# Fitting a nanobody to a helical protein surface

How does a binder grip a surface where oily and charged groups sit side by side? Our site, a helix and its neighbouring loops, mixes isoleucines and a tyrosine with amides, threonines and glutamates. Covering the nonpolar groups is generally favourable, but any polar group that gives up its water needs a new partner.

The target is a DNA starvation/stationary phase protection protein from Mycoplasmatota, possibly a single domain of it: MNQTIEALNRQVADFGVLYVKLHNYHWLVNGPQFYQLHMLFEKLYDETAERLDEIAERILQIGGVPLASLKEFLARTALLEARGNETPIEMINQTIYDFTTVNEGVRASLKTAQAEGDENTVDLLIGISRSLEKHLWMLGALEK

We start from this nanobody: EVQLVESGGGLVQAGGSLRLSCVASGITGGLNGIAWYRQPPGNERDWVATILRDTLRYADSVKGRFTVSRDNAKNTLYLQMNSLEPEDTATYYCWDARYSIWGQGTLVTVSS

Here is the predicted structure of the unmutated complex.
Amino acid sequence: MNQTIEALNRQVADFGVLYVKLHNYHWLVNGPQFYQLHMLFEKLYDETAERLDEIAERILQIGGVPLASLKEFLARTALLEARGNETPIEMINQTIYDFTTVNEGVRASLKTAQAEGDENTVDLLIGISRSLEKHLWMLGALEK
Amino acid sequence: EVQLVESGGGLVQAGGSLRLSCVASGITGGLNGIAWYRQPPGNERDWVATILRDTLRYADSVKGRFTVSRDNAKNTLYLQMNSLEPEDTATYYCWDARYSIWGQGTLVTVSS
Repeated sequence: MNQTIEALNRQVADFGVLYVKLHNYHWLVNGPQFYQLHMLFEKLYDETAERLDEIAERILQIGGVPLASLKEFLARTALLEARGNETPIEMINQTIYDFTTVNEGVRASLKTAQAEGDENTVDLLIGISRSLEKHLWMLGALEK
Repeated sequence: EVQLVESGGGLVQAGGSLRLSCVASGITGGLNGIAWYRQPPGNERDWVATILRDTLRYADSVKGRFTVSRDNAKNTLYLQMNSLEPEDTATYYCWDARYSIWGQGTLVTVSS
């Protein structure tokens, strides 16, 4: 059974939606924090694209087929799309919530890969989880 | 449809206390990503406190004076505000991150 492939495809969907969502925030953010947040959201969506590609290619390496359309992403993701009218504070807090949700999914997939003996997938997911946790710490520091 | 309704605001003298409530309807799975914000008159909305899963976080300006809590049986978020100062005057809003929605707000006025 390809439970690892099914689990990783949830992350493909989540990172696919998150990529567009972080672009929305990058384009629409305004106000006194514009430069910092504009650049932050760009850095985050660049990393999101990298993680999406790594996970999709891992699915291929283990004999699966990654989700590869927006319709499939929206059908499987645990995330909501951006509303399009978020304030900068809402964008920050929504990103914290979304990264927390995605990291929970990554860690659940890690357990599935462990149970199937796929140590290379476990190693990939540990690295992704560590990066998400670093971003969560940094995002939380923006709230004082 | 998910809705948030705040209550408990009012006029209080400096040094006093208030307890705000935010009742959520139409949700499933409890209040696991929910926050208080406030908007002082003529100013931008500021973050106050968050419950994210089992983690509680507070803005520095309210730490030690405000306590956030929830009652999942009632789908209600609370904000206990003690030692109120005139600078705490604002409309207080709850926000749910899962559904990306705001309540309508409840006004708190702290007089000197």

All structures and outcomes here are computed predictions, untested by experiment. Residues are numbered sequentially along each chain, without an antibody numbering scheme. Each design is built on the current lead, initially the starting nanobody, and compared with it.

## CDR2 and the helix face

We begin with Leu52Met/Arg53Val, both in the binder's CDR2 loop, and the design comes out far behind in the prediction. In the lead, Leu52 rests against target Ile96 and Tyr97, while Arg53 lies along target Thr100, hydrogen-bonds to Thr101 and forms a salt bridge with Glu104. Valine cannot supply those polar interactions, but the variant has no reliable placement, and either substitution could be responsible.

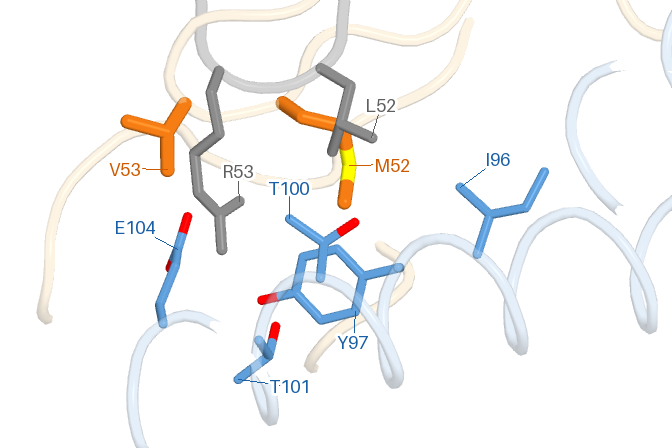
Leu52Met/Arg53Val beside target Ile96, Tyr97 and Glu104, with old side chains in gray, new ones in orange and target residues in blue. Only one of the repeated predictions is pictured each time, with dashes for its possible hydrogen bonds; the discussion ignores those that don't recur across predictions.

Arg53Ser/Tyr99Glu pairs a CDR2 substitution with one in CDR3, and it also falls far behind, with no dependable binding geometry. Serine is probably too short to reach arginine's partners. Binder Tyr99 only grazes target Leu80, but glutamate there brings negative charge toward an already acidic site.

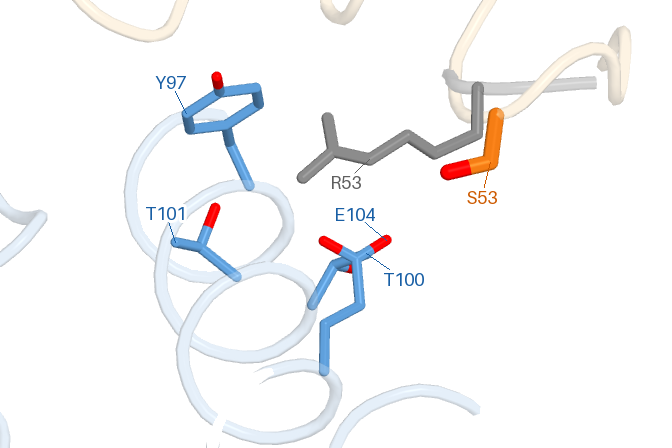
Arg53Ser, overlaid on the lead's pose, near target Thr100, Thr101 and Glu104.

With Arg53Met/Arg57Gln, the prediction puts the design well behind the lead. Binder Arg57, also in CDR2, ordinarily hydrogen-bonds to the backbone of target Gly140 and pairs with Glu143. Both replacements are neutral, so the loss of salt bridges may explain why the nanobody finds no clear position.

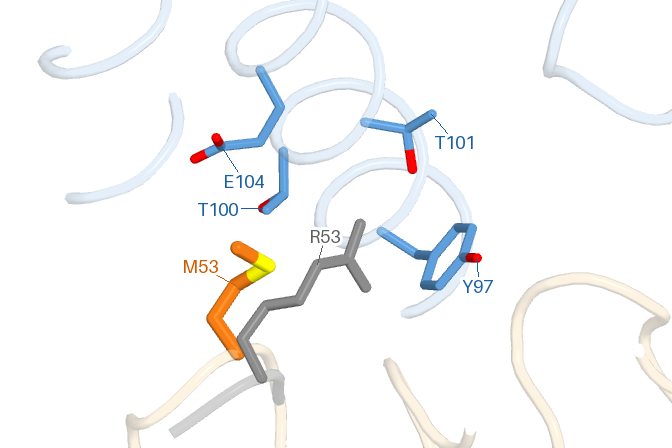
Arg53Met with target Tyr97, Thr100, Thr101 and Glu104.

## CDR1 and its neighbouring loops

Gly33Tyr/Arg53Ser lands far behind. Binder Gly33, in CDR1, just brushes target Tyr97. We have added a large ring where there was no side chain and removed the partner of target Glu104, and the resulting complex is too uncertain to separate those effects.

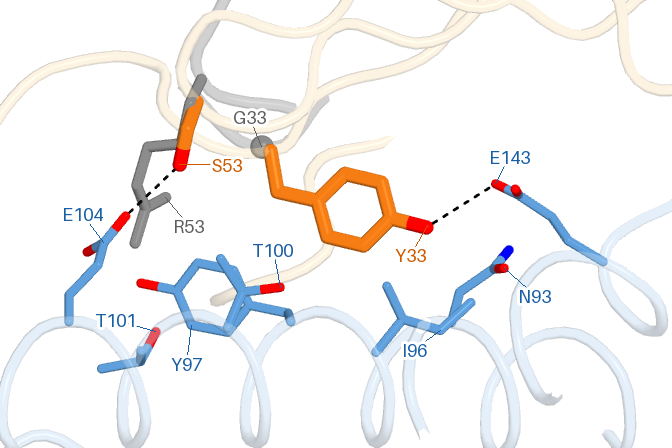
Gly33Tyr/Arg53Ser among target residues including Asn93, Tyr97 and Glu104.

In CDR3, Ala97Val/Ser100Asn comes out behind. Valine keeps alanine's backbone hydrogen bond to target Gln94 and extends its packing from target Tyr97 to Asn93 and Gln94. Asparagine trades serine's hydrogen bonds to target Arg83 for a bond to Glu90. Elsewhere, CDR3 gains contact with target Leu80, but binder Asp60 loses its backbone bond to target Lys144. The extra packing apparently fails to cover the losses.

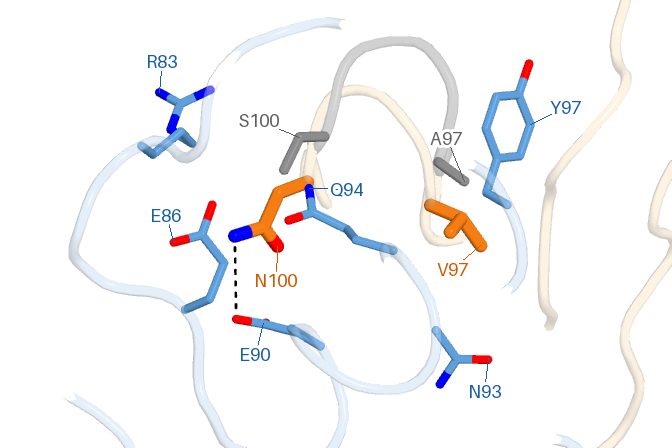
Ala97Val/Ser100Asn with target Arg83, Glu90, Asn93, Gln94 and Tyr97.

What about Asn32Asp/Gly33Lys, entirely within CDR1? It trails by a wide margin and cannot be placed with confidence. Both original residues make only glancing contact with target Tyr97, so lost contacts explain little. The new charges or an altered loop shape may matter more.

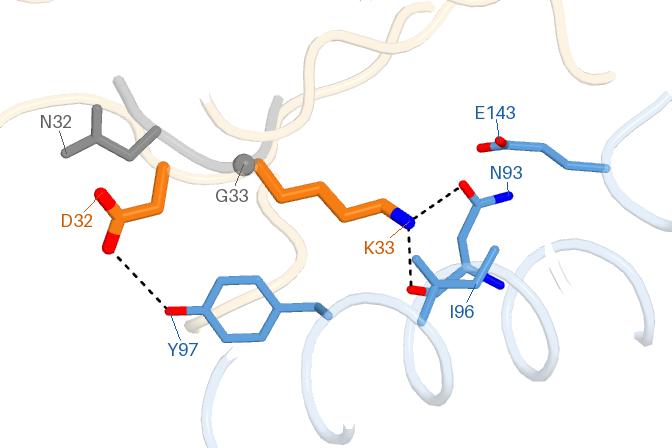
Asn32Asp/Gly33Lys near target Asn93, Ile96, Tyr97 and Glu143.

Gly33Asn/Arg53Phe finishes far behind, its orientation unresolved. Phenylalanine could in principle cover target Thr100, but it offers no hydrogen bond to Thr101 and no charge for Glu104. Replacing the glycine may carry a separate cost.

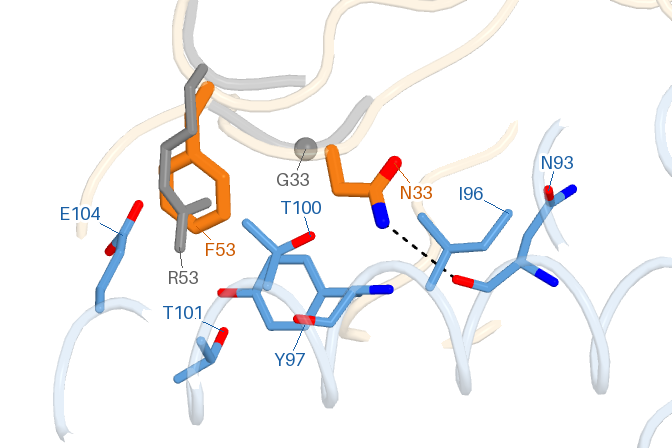
Gly33Asn/Arg53Phe beside target Tyr97, Thr100, Thr101 and Glu104.

For Asn32Tyr/Arg53His, we again find the design a long way behind, with no trustworthy pose. Histidine is shorter than arginine and mostly uncharged at neutral pH, so it is a doubtful partner for target Glu104. We cannot tell what the new tyrosine does near target Tyr97.

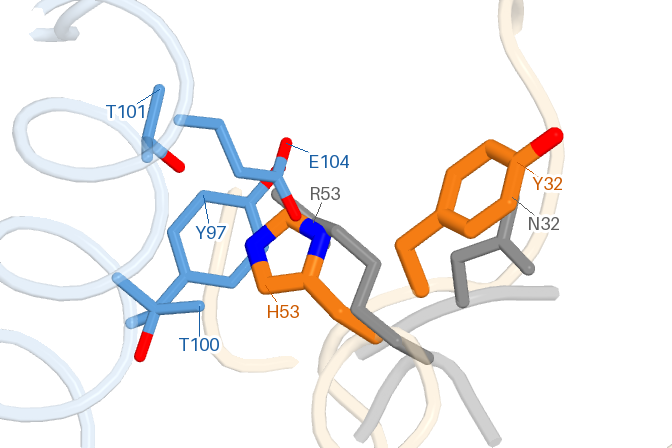
Asn32Tyr/Arg53His with target Tyr97, Thr100, Thr101 and Glu104.

## Around target Leu80, Arg83 and Tyr97

Ser100Gly, a single substitution in CDR3, comes out ahead in the prediction and becomes the current lead. Serine's hydrogen bonds to target Arg83 disappear, and glycine merely skims Leu80. Binder Ala97 also loses its bond to target Gln94, and binder Arg98 eases off target Tyr97. In exchange, Arg45 in the binder's framework gains a salt bridge to target Glu90. Glycine's flexibility may let the nanobody settle differently.

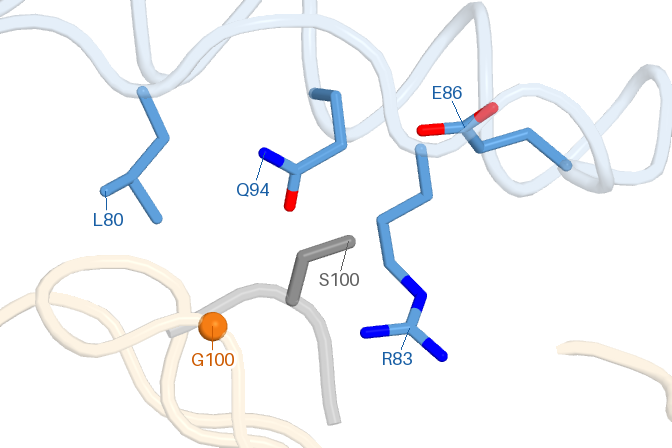
Ser100Gly near target Leu80, Arg83, Glu86 and Gln94.

On this new lead, Gly33Ile drops far behind. The light contact with target Tyr97 gives way to a complex with no settled arrangement. This time the substitution at binder position 33 stands alone, suggesting that the loop needs glycine's small size or backbone freedom. That fits the tyrosine, lysine and asparagine designs too.

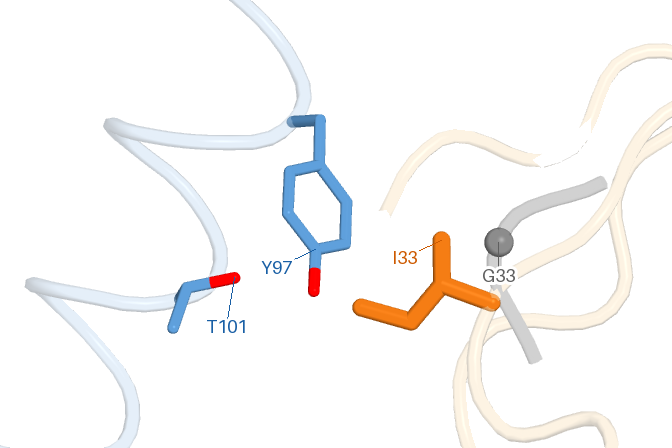
Gly33Ile beside target Tyr97 and Thr101.

Ala97Asp/Gly100Asn leaves the design far behind and without a credible pose. Binder Ala97 sits against the ring of target Tyr97, where burying a carboxylate would probably be costly. Asparagine also removes the glycine that has just helped.

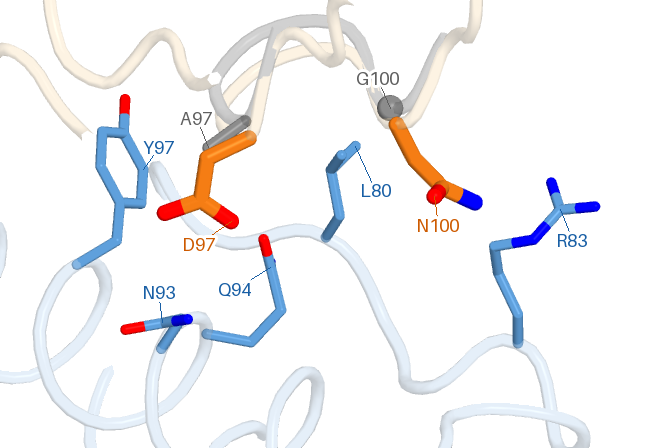
Ala97Asp/Gly100Asn, superimposed on the lead's pose, with target Leu80, Arg83, Gln94 and Tyr97.

Take Arg98Phe/Gly100Leu, which comes out behind by a large margin. In the lead, both positions lightly touch target Leu80, and Arg98 also brushes target Tyr97. Hydrophobic side chains might seem to suit those neighbours, yet no reliable complex emerges. Lost flexibility or lost charge could each contribute.

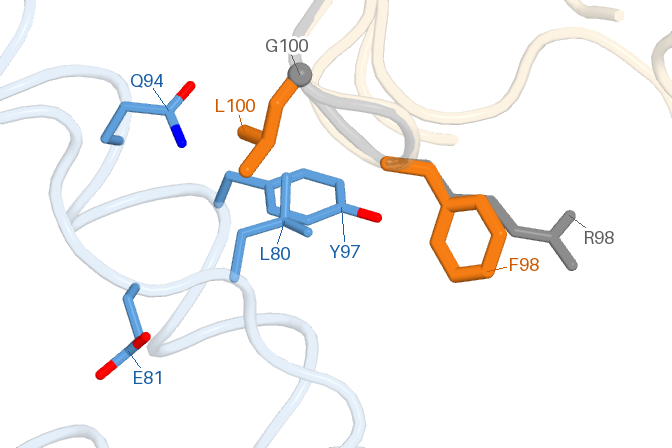
Arg98Phe/Gly100Leu, overlaid on the lead's pose, near target Leu80, Glu81, Gln94 and Tyr97.

## The nonpolar patch at target Ile96

Leu52Thr/Gly100Ser ends up far behind, with its placement uncertain. The lead's Leu52 spans target Ile96, Tyr97 and Thr100, a patch that the shorter, more polar threonine probably covers poorly. Serine at position 100 simply restores the starting residue, which allowed a defined pose, so suspicion falls mainly on threonine.

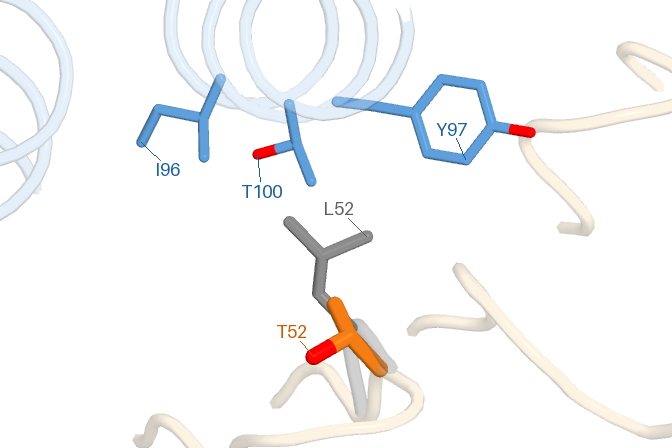
Leu52Thr, superimposed on the lead's pose, with target Ile96, Tyr97 and Thr100.

Leu52Met by itself also comes out far behind. Methionine still meets target Ile96 and Tyr97 but misses Thr100. Binder Tyr37 and Trp95 gain packing, while the salt bridge from binder Arg45 to target Glu90 is lost. Hydrophobicity alone seems insufficient here, and leucine's branched shape may help seat the whole interface.

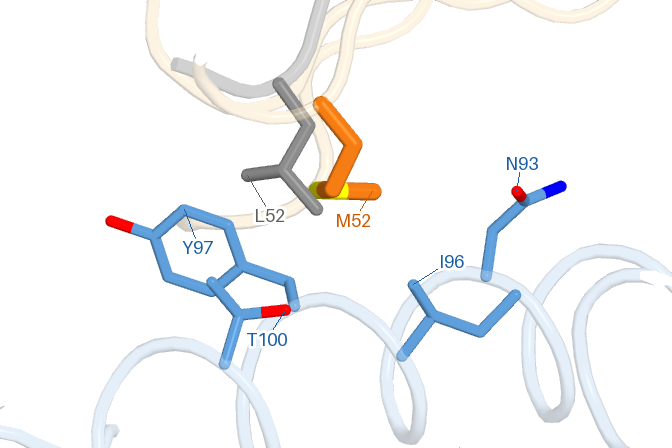
Leu52Met against target Asn93, Ile96, Tyr97 and Thr100.

## CDR3 along the helix, and the charged rim

With Ala97Tyr/Arg98Lys, the design moves ahead in the prediction, and we carry both substitutions forward. The binder's new Tyr97 lies across target Asn93, Gln94 and Tyr97, where alanine reached only the tyrosine. Lys98 stays as peripheral as arginine was, and binder Trp102 loses its packing against target Glu90. The ring's broader coverage is a plausible reason for the gain, though neither substitution is tested alone.

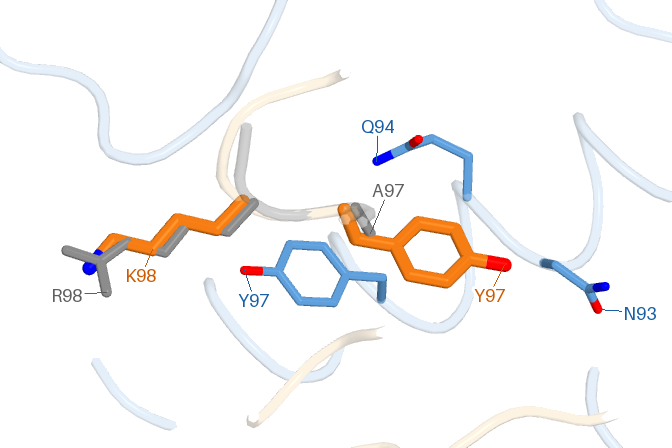
Ala97Tyr/Arg98Lys beside target Asn93, Gln94 and Tyr97.

Tyr99Arg falls behind the current lead. Either side chain makes only slight contact with target Leu80, so the local contacts do not explain the result. Farther away, binder Arg53 loses its hydrogen bond to target Thr101, perhaps reflecting a small shift of the nanobody.

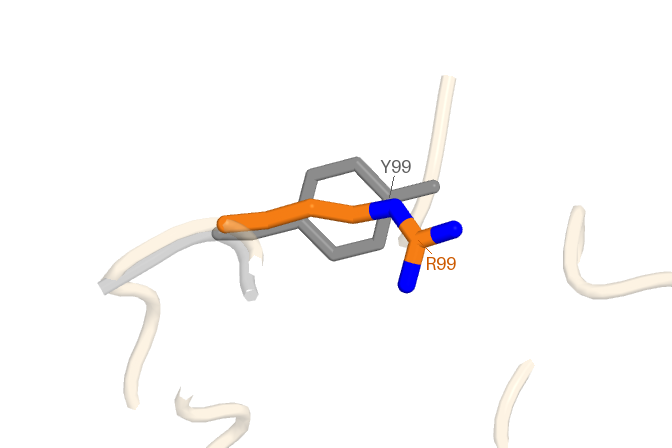
Tyr99Arg, with no target residue near enough to be drawn.

Combine that substitution with valine at binder position 97, giving Tyr97Val/Tyr99Arg, and the design again comes out behind. Valine touches the same target residues as tyrosine and adds a backbone hydrogen bond to Gln94, while Arg99 now leans on target Leu80. Binder Arg45 escapes the like charge of target Arg83 but loses its salt bridge to Glu90. Since Tyr99Arg already trails alone, valine's share is unclear.

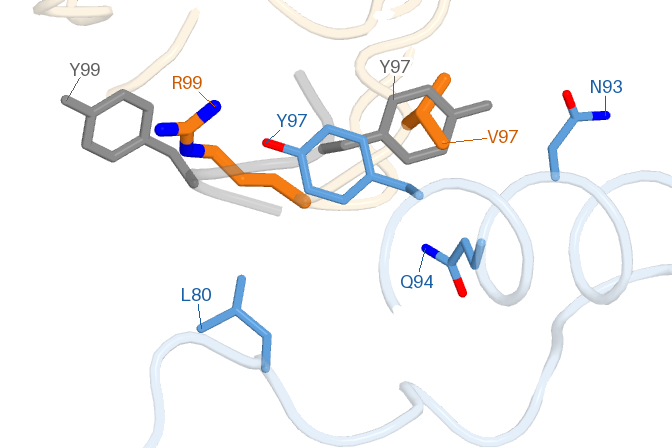
Tyr97Val/Tyr99Arg with target Leu80, Asn93, Gln94 and Tyr97.

Arg57Lys/Trp95Tyr comes out ahead and takes over as the lead. In CDR2, lysine preserves the salt bridge to target Glu143. In CDR3, tyrosine keeps tryptophan's packing against target Arg83 and adds hydrogen bonds to Arg83 and Gln94, while binder Trp102 regains contact with target Glu90. A ring tipped with a hydroxyl plausibly suits this polar spot, although lysine may share the credit.

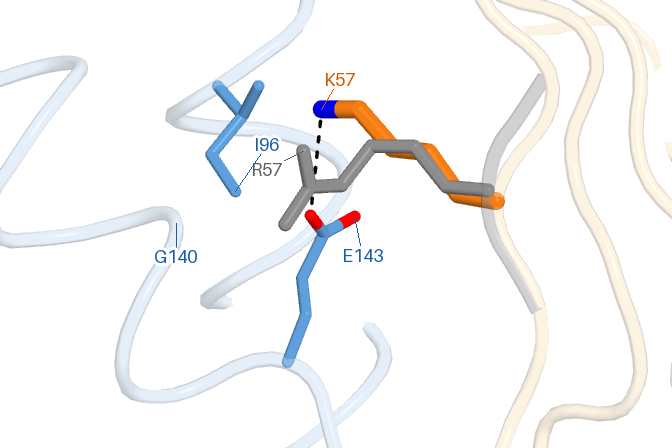
Arg57Lys near target Ile96, Gly140 and Glu143.

## The whole interface

The best design overall carries Arg57Lys/Trp95Tyr/Ala97Tyr/Arg98Lys/Ser100Gly. It comes out far ahead of the starting nanobody, with a confidently predicted interface.

Here is its sequence: EVQLVESGGGLVQAGGSLRLSCVASGITGGLNGIAWYRQPPGNERDWVATILRDTLKYADSVKGRFTVSRDNAKNTLYLQMNSLEPEDTATYYCYDYKYGIWGQGTLVTVSS

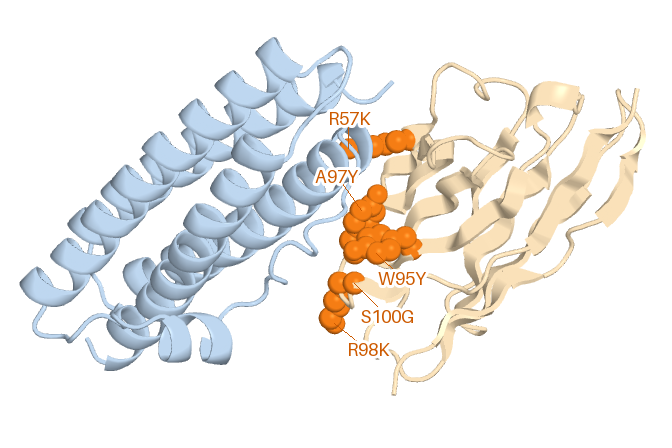
The final complex, with the target in pale blue, the binder in pale orange and side chains that differ from the start as orange spheres.

So what does this target want? In CDR2, the predictions favour leucine at binder position 52, against target Tyr97 and Thr100, and long, positive side chains at 53 and 57, facing target Glu104 and Glu143. Every design lacking Arg53 falls far behind, although each carries another substitution too.

In CDR3, they favour glycine at 100 and tyrosines at 95 and 97, the first hydrogen-bonding to target Arg83 and Gln94, the second covering the helix. Each tyrosine arrives with a companion substitution, so its individual value is less certain. The unchanged framework supplies the rest of the modelled interface: Tyr37 bonds to target Asn93, Arg45 and Trp102 meet target Glu90, Trp47 covers target Ile89, Glu143 and Lys144, and Asp60 pairs with the backbone of target Lys144.

The predictions argue against a side chain at binder position 33, methionine or threonine at 52, and arginine at 99. More tentatively, they discourage removing positive charge from CDR2 or adding acidic residues to the loops. Overall, they favour a binder that fits its nonpolar side chains closely to the helix and meets the surrounding glutamates with positive charge.